The target is a pentatricopeptide repeat-containing protein from Mesangiospermae.

Target sequence: MDRATMLFEEMPKRDLISYCSMIQGLSIHGRGAQAVGLFARMLNEEVAPDDVAFTVILTACSHAGLVKEGCHYFDAMINDYSIVPSPDHYACMVDVLGRSGKLKAAYELIKSMPVEPHTGAWGALLGACNLHGDIELGKEIADRLFELEPLNAGNYVALSNIYAAADRWVDVSSVRSKMSERGVRKVLGCSRI

Starting binder: MRPKFKSKEQEKRYHKAYRKDRKRAKREFKRAVGRGEDEDYAIVRLFIEFSKFFKQLKKEMKQ

This is the structural model for those sequences.
């Protein structure tokens, strides 16, 4: 990270690719505030962001829990750059809102999408329901994911974890029965959700 | 992402409609915040409204 920062600052000219690479690197090393600052610097240097650049910054905001910044950049994408959000942009925004506990807002956003959301957006919201203990919404989303990804054990595990955290052991048993009926095997040694 | 257009006339109508909606949304956001509405909820609601607007705009352009 520090060597990459040195090389970046020594460049005579920094372009969109170099900015995005550095922002992404800062984000995965837990330096979300620095990643946001670097994105703002890129804009001040009049380096025009594209779809990928906005995916990078929204992902950084999600990982760092920077809700206001995530909303700001989603808005700027639409208003300042006339970039229509892709399914990936929506998924990032859903993750930002979900991690912060704004589950109903995230749900309404994903339902409003002009194209079918990919399972990543629903998966992010299911994970947020598990994190925040929202049983009713979590069940609704899991049921949707069972239809979209019927053999994905992770979705069954996520719903089982939601029920287990609420001491709803009959419901845990029901989820396990549904897994068995559909031929889904639990991944041994996995505690992902 | 940017849509593909069948004609210059379609493209012109698209951008005009897009700019008009974004101006309306900016005014509504400012009014909501001025009434004391929570900014996070106000901005997410405008994202939802944009999604609905764009869905309708896409349908009209396919016609």
């Amino acid at each position: 990270m520090d060597r990459a920062t040195m090389l970046f600052e020594e460049m005579p000219k920094r372009d969109l690719i170099s900015y995005c690479s550095m922002i992404q690197g800062l984000s995965i090393h837990g330096r979300g505030a620095q990643a946001v600052g670097l994105f703002a610097r890129m804009l001040n240097e009049e380096v025009a962001p594209d779809d990928v650049a906005f995916t990078v910054i929204l992902t950084a905001c999600s990982h760092a829990g920077l809700v206001k910044e995530g909303c700001h950049y989603f808005d700027a994408m639409i208003n300042d750059y006339s970039i229509v959000p892709s399914p990936d942009h929506y998924a990032c925004m859903v993750d930002v809102l979900g991690r912060s506990g704004k589950l109903k807002a995230a749900y309404e956003l994903i339902k409003s999408m002009p194209v079918e959301p990919h399972t990543g957006a629903w998966g992010a919201l299911l994970g947020a329901c598990n994190l925040h203990g929202d049983i009713e919404l979590g069940k609704e989303i899991a049921d949707r994911l069972f239809e979209l990804e019927p053999l994905n054990a992770g979705n069954y595990v996520a719903l089982s974890n939601i029920y287990a955290a609420a001491d709803r052991w009959v419901d845990v048993s029901s989820v396990r029965s549904k897994m068995s009926e559909r031929g889904v095997r639990k991944v041994l040694g996995c505690s992902r959700i | 992402m940017r849509p593909k257009f069948k004609s210059k006339e379609q493209e012109k109508r698209y951008h005009k409609a897009y700019r008009k909606d974004r101006k309306r949304a900016k005014r509504e956001f400012k009014r909501a915040v001025g009434r004391g509405e929570d900014e996070d909820y106000a901005i997410v609601r405008l994202f939802i409204e944009f999604s609905k607007f764009f869905k309708q705009l896409k349908k009209e352009m396919k016609q």

All structures and binding effects described here are predicted by computation, and none is measured in a laboratory.

What does F to Y at position 50 do, where the binder's ring rests against target I78, V84 and P85? Computed binding goes down sharply from the starting design, which serves as the reference. The variant cannot be placed reliably, perhaps because this nonpolar patch has no partner for a hydroxyl.

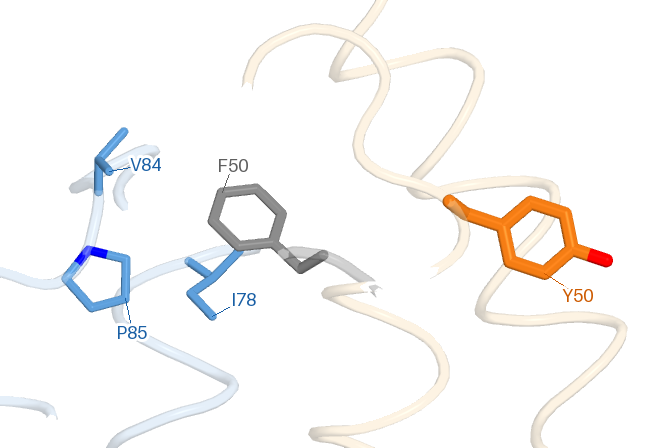
F to Y at position 50 is overlaid on the reference pose near target I78, V84 and P85, with the old side chain gray, the new one orange and target residues blue. Dashes in these pictures mark polar contacts in a single prediction; a bond that most other predictions lack is treated as absent in the text.

How does D to K at position 40 fare, given the aspartate's salt bridges to target K68 and K102? The replacement is computed to be highly unfavorable. No dependable binding arrangement emerges, plausibly because the new positive charge repels both lysines.

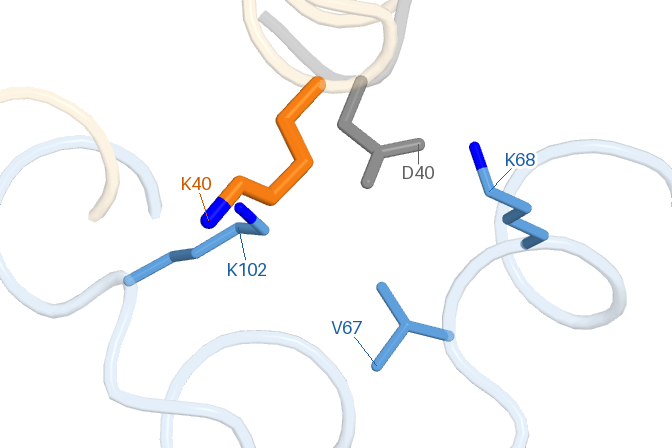
D to K at position 40 is overlaid on the reference pose beside target K68 and K102.

Binder Y18 touches target I78 and S82 and hydrogen-bonds to the I78 backbone, so what follows from Y to V at position 18? The variant is expected to be a weaker binder, and its placement is uncertain. Valine may be too short to pack well against I78.

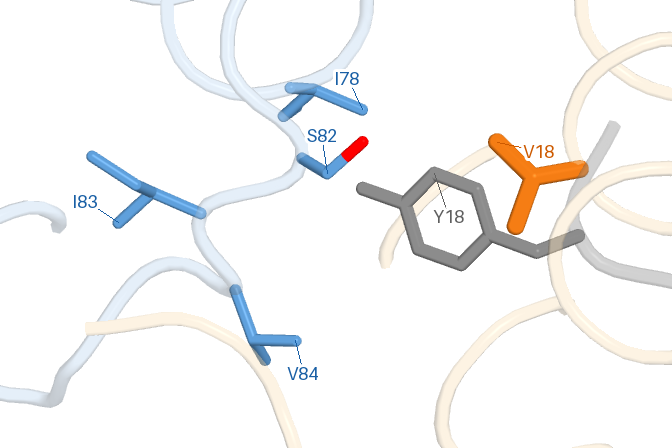
Y to V at position 18 appears with target I78, S82, I83 and V84.

What about A to R at position 25, a first-helix site with no consistent target contact? The modelled interface improves greatly, and this variant becomes the reference. R25 hydrogen-bonds to target N79, while binder R22 gains a bond to the N79 backbone and leaves target I78. The long arginine probably reaches a polar partner that alanine cannot.

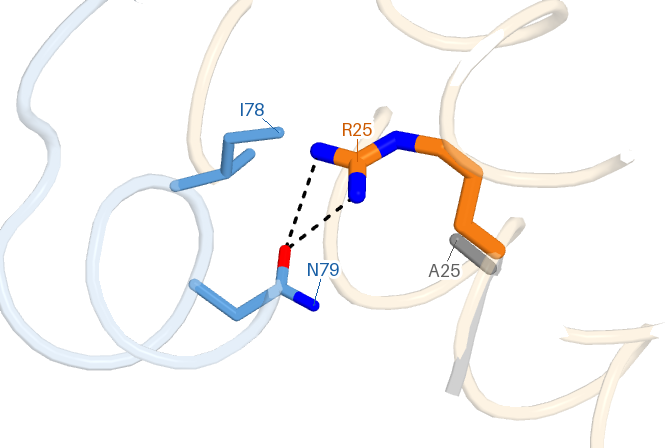
A to R at position 25 is shown with target I78 and N79.

What comes of S to M at position 51, where serine hydrogen-bonds to target Y90 and touches S112? Computed binding goes down. Methionine meets target F74, I78, Y90 and L109, but the binder shifts. Its R22 gains salt bridges to target D75 and D80, while its Y18 and R22 lose their bonds to the target backbone. Fitting the longer side chain may cost more than it returns.

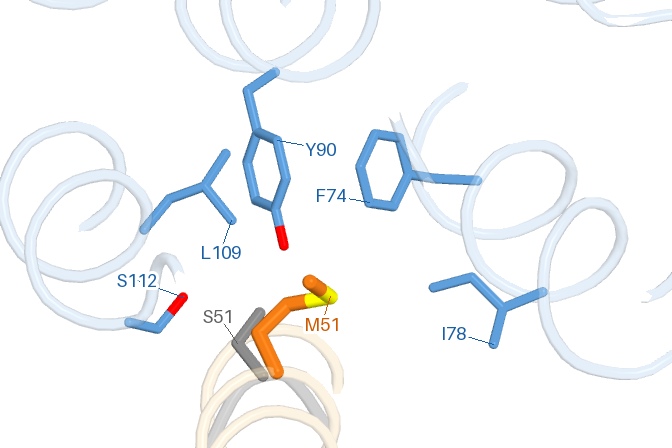
S to M at position 51 is shown near target F74, Y90 and L109, with the old binder overlaid on the new pose.

Does K to T at position 26 matter, when the lysine only grazes target N79? The modelled interface deteriorates markedly. Threonine has no lasting target contact, and binder F50 loses touch with target V84. These small changes do not explain so large an effect.

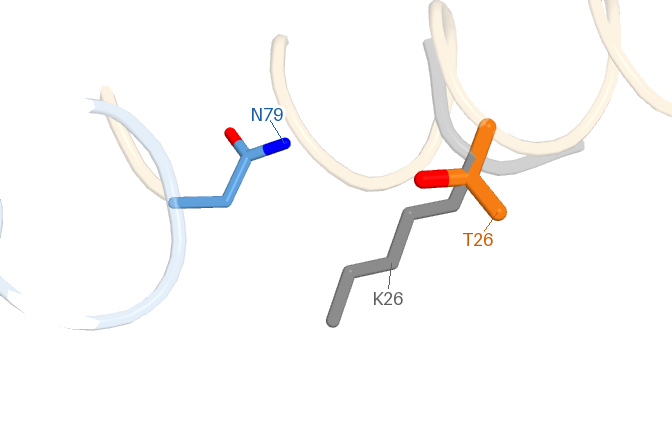
K to T at position 26 is drawn beside target N79.

With binder R22 lying against target N79 and hydrogen-bonding to its backbone and to S82, how does R to F at position 22 turn out? A much weaker binder is expected, with no trustworthy pose. The likely reason is that phenylalanine cannot donate hydrogen bonds to this polar stretch.

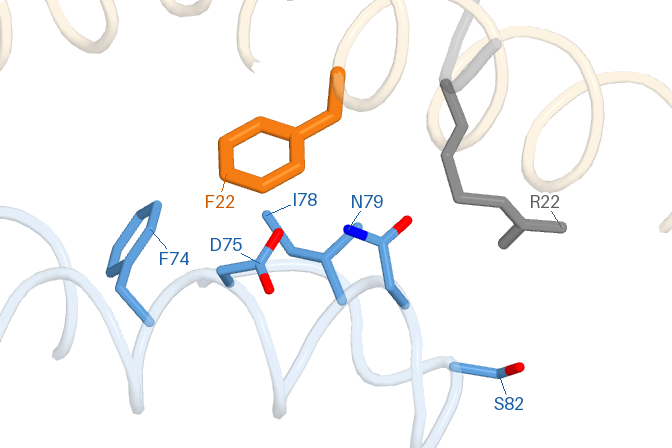
R to F at position 22 appears with target D75, I78, N79 and S82.

What happens with D to W at position 40, where the reference's aspartate pairs with target K68 and touches K102? Computed binding drops steeply, and the binder's position is unresolved. As with lysine, losing the negative charge may be responsible, and the bulky ring could add crowding.

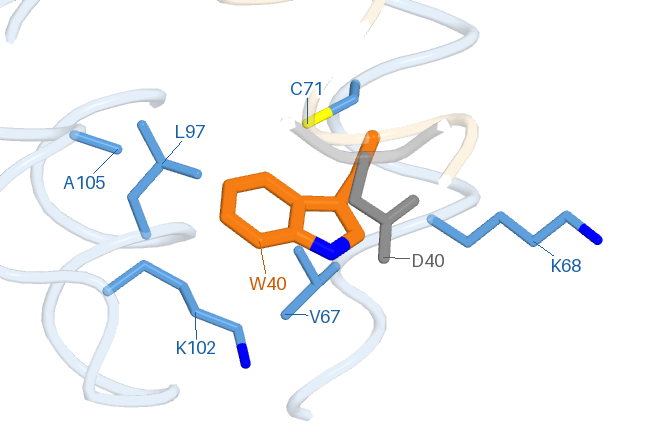
D to W at position 40 is shown among target K68, C71, L97 and K102.

Binder I48 sits against target E108, L109 and S112, so what is the effect of I to N at position 48? It is computed to be very unfavorable, leaving no reliable pose. A polar amide is probably a poor cover for target L109.

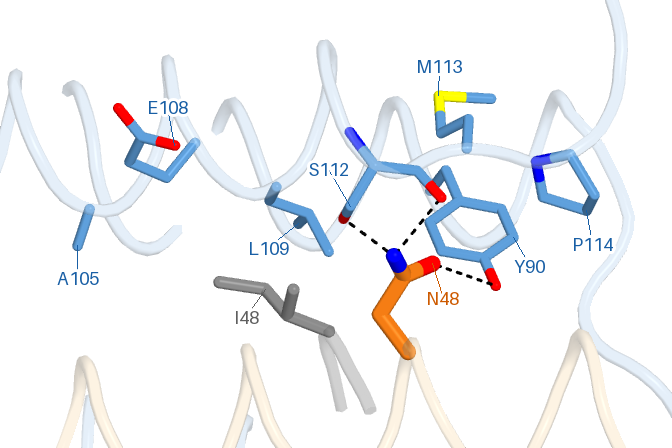
I to N at position 48 is drawn with target E108, L109 and S112.

How does Y to S at position 18 compare, replacing a ring that touches target S82 and bonds to the I78 backbone? The modelled interface deteriorates severely. Serine holds no steady contact, and binder F50 leaves target V84, although binder P3 and Y41 pick up target V84 and A105, respectively. Together with valine, this suggests that the site needs nonpolar reach.

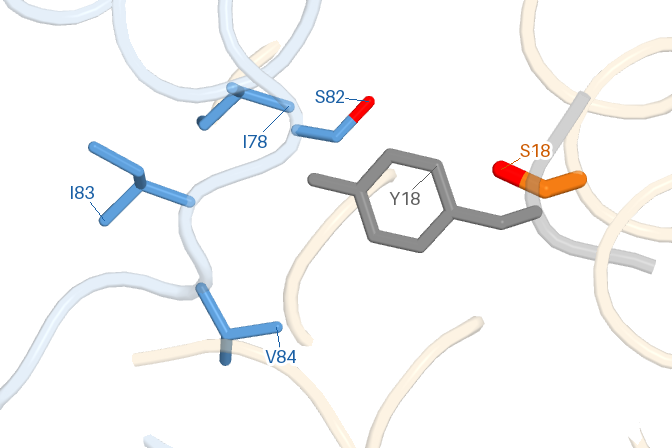
Y to S at position 18 appears near target I78, S82 and V84.

What does I to Y at position 43 bring, where isoleucine nestles against target C71 and D75? The variant is expected to be a far weaker binder and has no well-defined pose. The space against this target helix may be too tight for tyrosine.

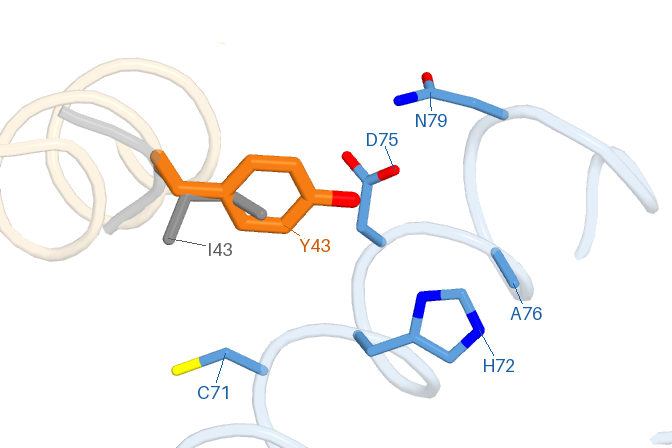
I to Y at position 43 is overlaid on the reference pose by target C71, H72 and D75.

And F to L at position 50, at the ring covering target I78, V84 and P85? Computed binding falls a long way, with no dependable placement. Since tyrosine also fares poorly, this patch seems to prefer a broad ring without a polar tip.

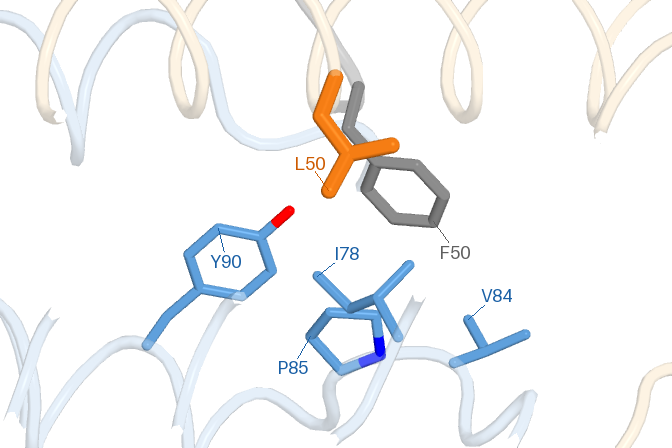
F to L at position 50 is shown with target I78, V84, P85 and Y90.

Where does I to T at position 48 lead, given isoleucine's contacts with target E108, L109 and S112? The replacement is computed to be strongly unfavorable. Threonine keeps those neighbors, but binder D40 loses its salt bridge to target K68. As with asparagine, a more polar side chain probably packs less effectively here.

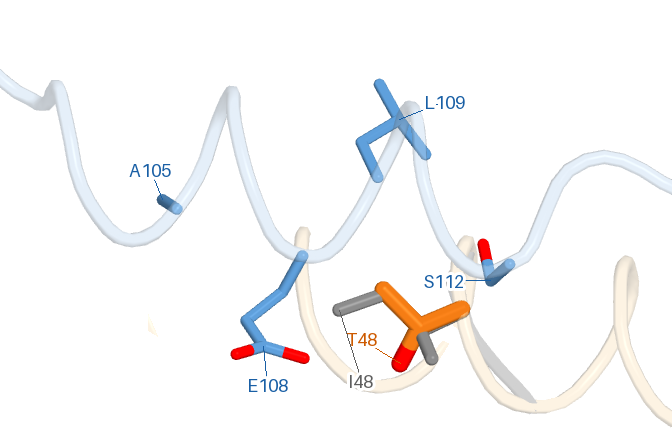
I to T at position 48 appears among target A105, E108, L109 and S112.

What results from F to Y at position 54, whose ring leans on target V84 and P114? Computed binding goes up, and this variant, which retains R25, becomes the reference. Tyrosine touches the same two residues, so the contacts leave the gain unexplained.

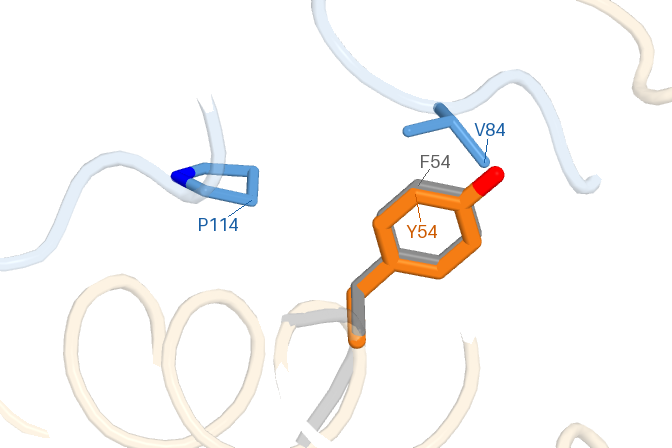
F to Y at position 54 is drawn with target V84 and P114.

How about Y to L at position 18, where tyrosine contacts target I78 and S82 and bonds to the I78 backbone? The modelled interface improves, making this the reference. Leucine rests on I78, and the binder shifts: its R2 bonds to the target Y81 backbone, and its P3 meets target S82 and V84. Binder R22 and R25 lose their hydrogen bonds to target N79, and binder D40 stops packing against target K102. Leucine may supply the nonpolar reach that valine and serine lack, with tyrosine's hydrogen bond being dispensable.

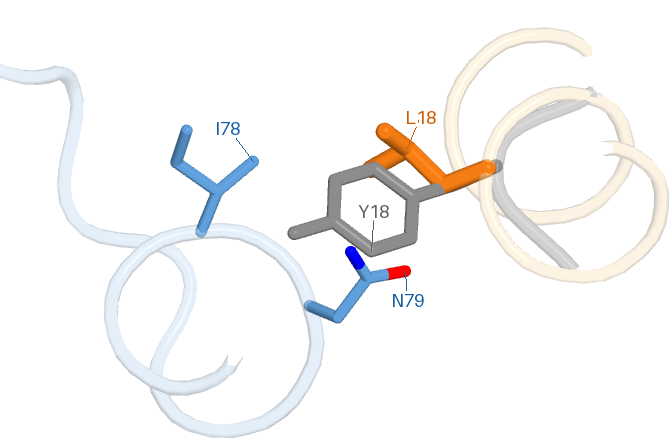
Y to L at position 18 is shown by target I78 and N79, with the old binder overlaid on the new pose.

Now that binder S51 hydrogen-bonds to target S112, what does S to L at position 51 do? Computed binding is about unchanged, and the reference keeps serine. Leucine contacts target F74 and L109, binder F47 loses L109, and binder K55 takes over from K58 against target P114. The gains and losses may cancel.

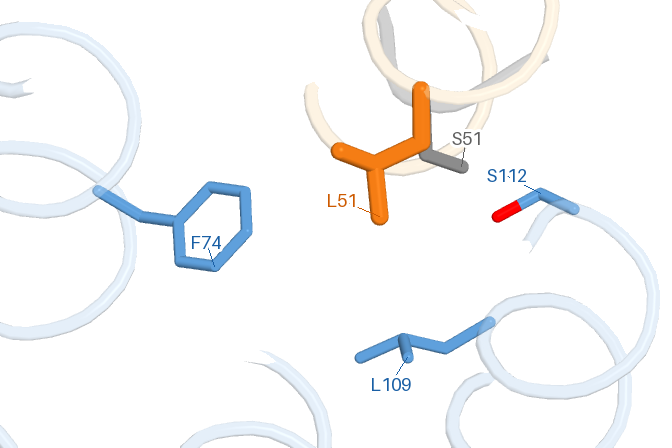
S to L at position 51 appears with target F74, L109 and S112.

What follows from R to K at position 2, a loop residue hydrogen-bonded to the target Y81 backbone? The replacement is computed to be roughly neutral and is not carried forward. Lysine makes the same bond, so either side chain appears to serve.

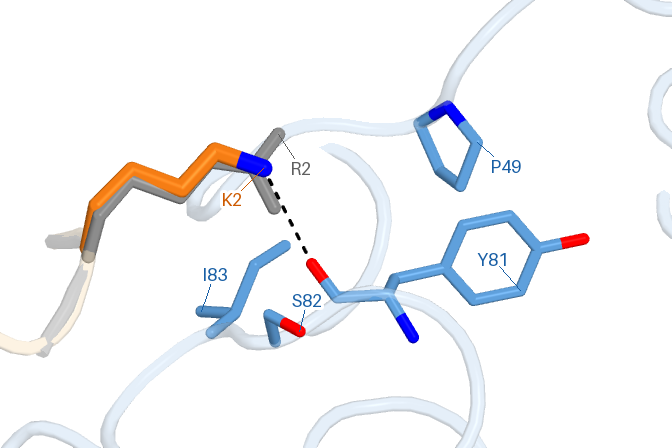
R to K at position 2 is drawn near target P49, Y81, S82 and I83.

Which design ranks highest overall? It combines Y to L at position 18, A to R at position 25 and F to Y at position 54. It is expected to be a much stronger binder than the start, and its interface is modelled with confidence.

Its sequence: MRPKFKSKEQEKRYHKALRKDRKRRKREFKRAVGRGEDEDYAIVRLFIEFSKFYKQLKKEMKQ

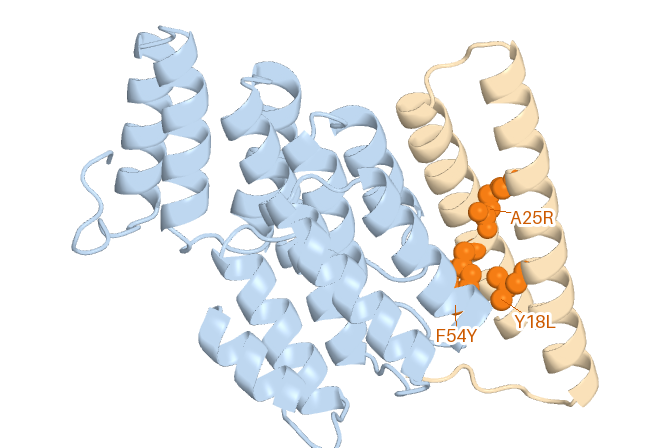
The whole complex shows the target in pale blue and the binder in pale orange, with side chains that differ from the start as orange spheres.

What does this target want from a binder? The predictions favor a largely nonpolar face on the binder's second helix, where I43, V44, F47, I48, F50 and Y54 cover target residues including C71, F74, I78, L97 and L109. On the first helix they favor leucine at 18 against target I78, and arginines at 22 and 25, which in the best design both pair with target D75, with R22 also reaching D80. Binder M1, R2 and P3 add contacts along target Y81 to V84. Aspartate is preferred to lysine or tryptophan at binder position 40, although it is not among the best design's steady contacts.

Within the binder, the predictions argue against short side chains at 18, phenylalanine at 22, threonine at 26, tyrosine at 43, polar residues at 48 and methionine at 51. They also treat similar rings differently: position 54 favors tyrosine, while position 50 favors phenylalanine over both tyrosine and leucine.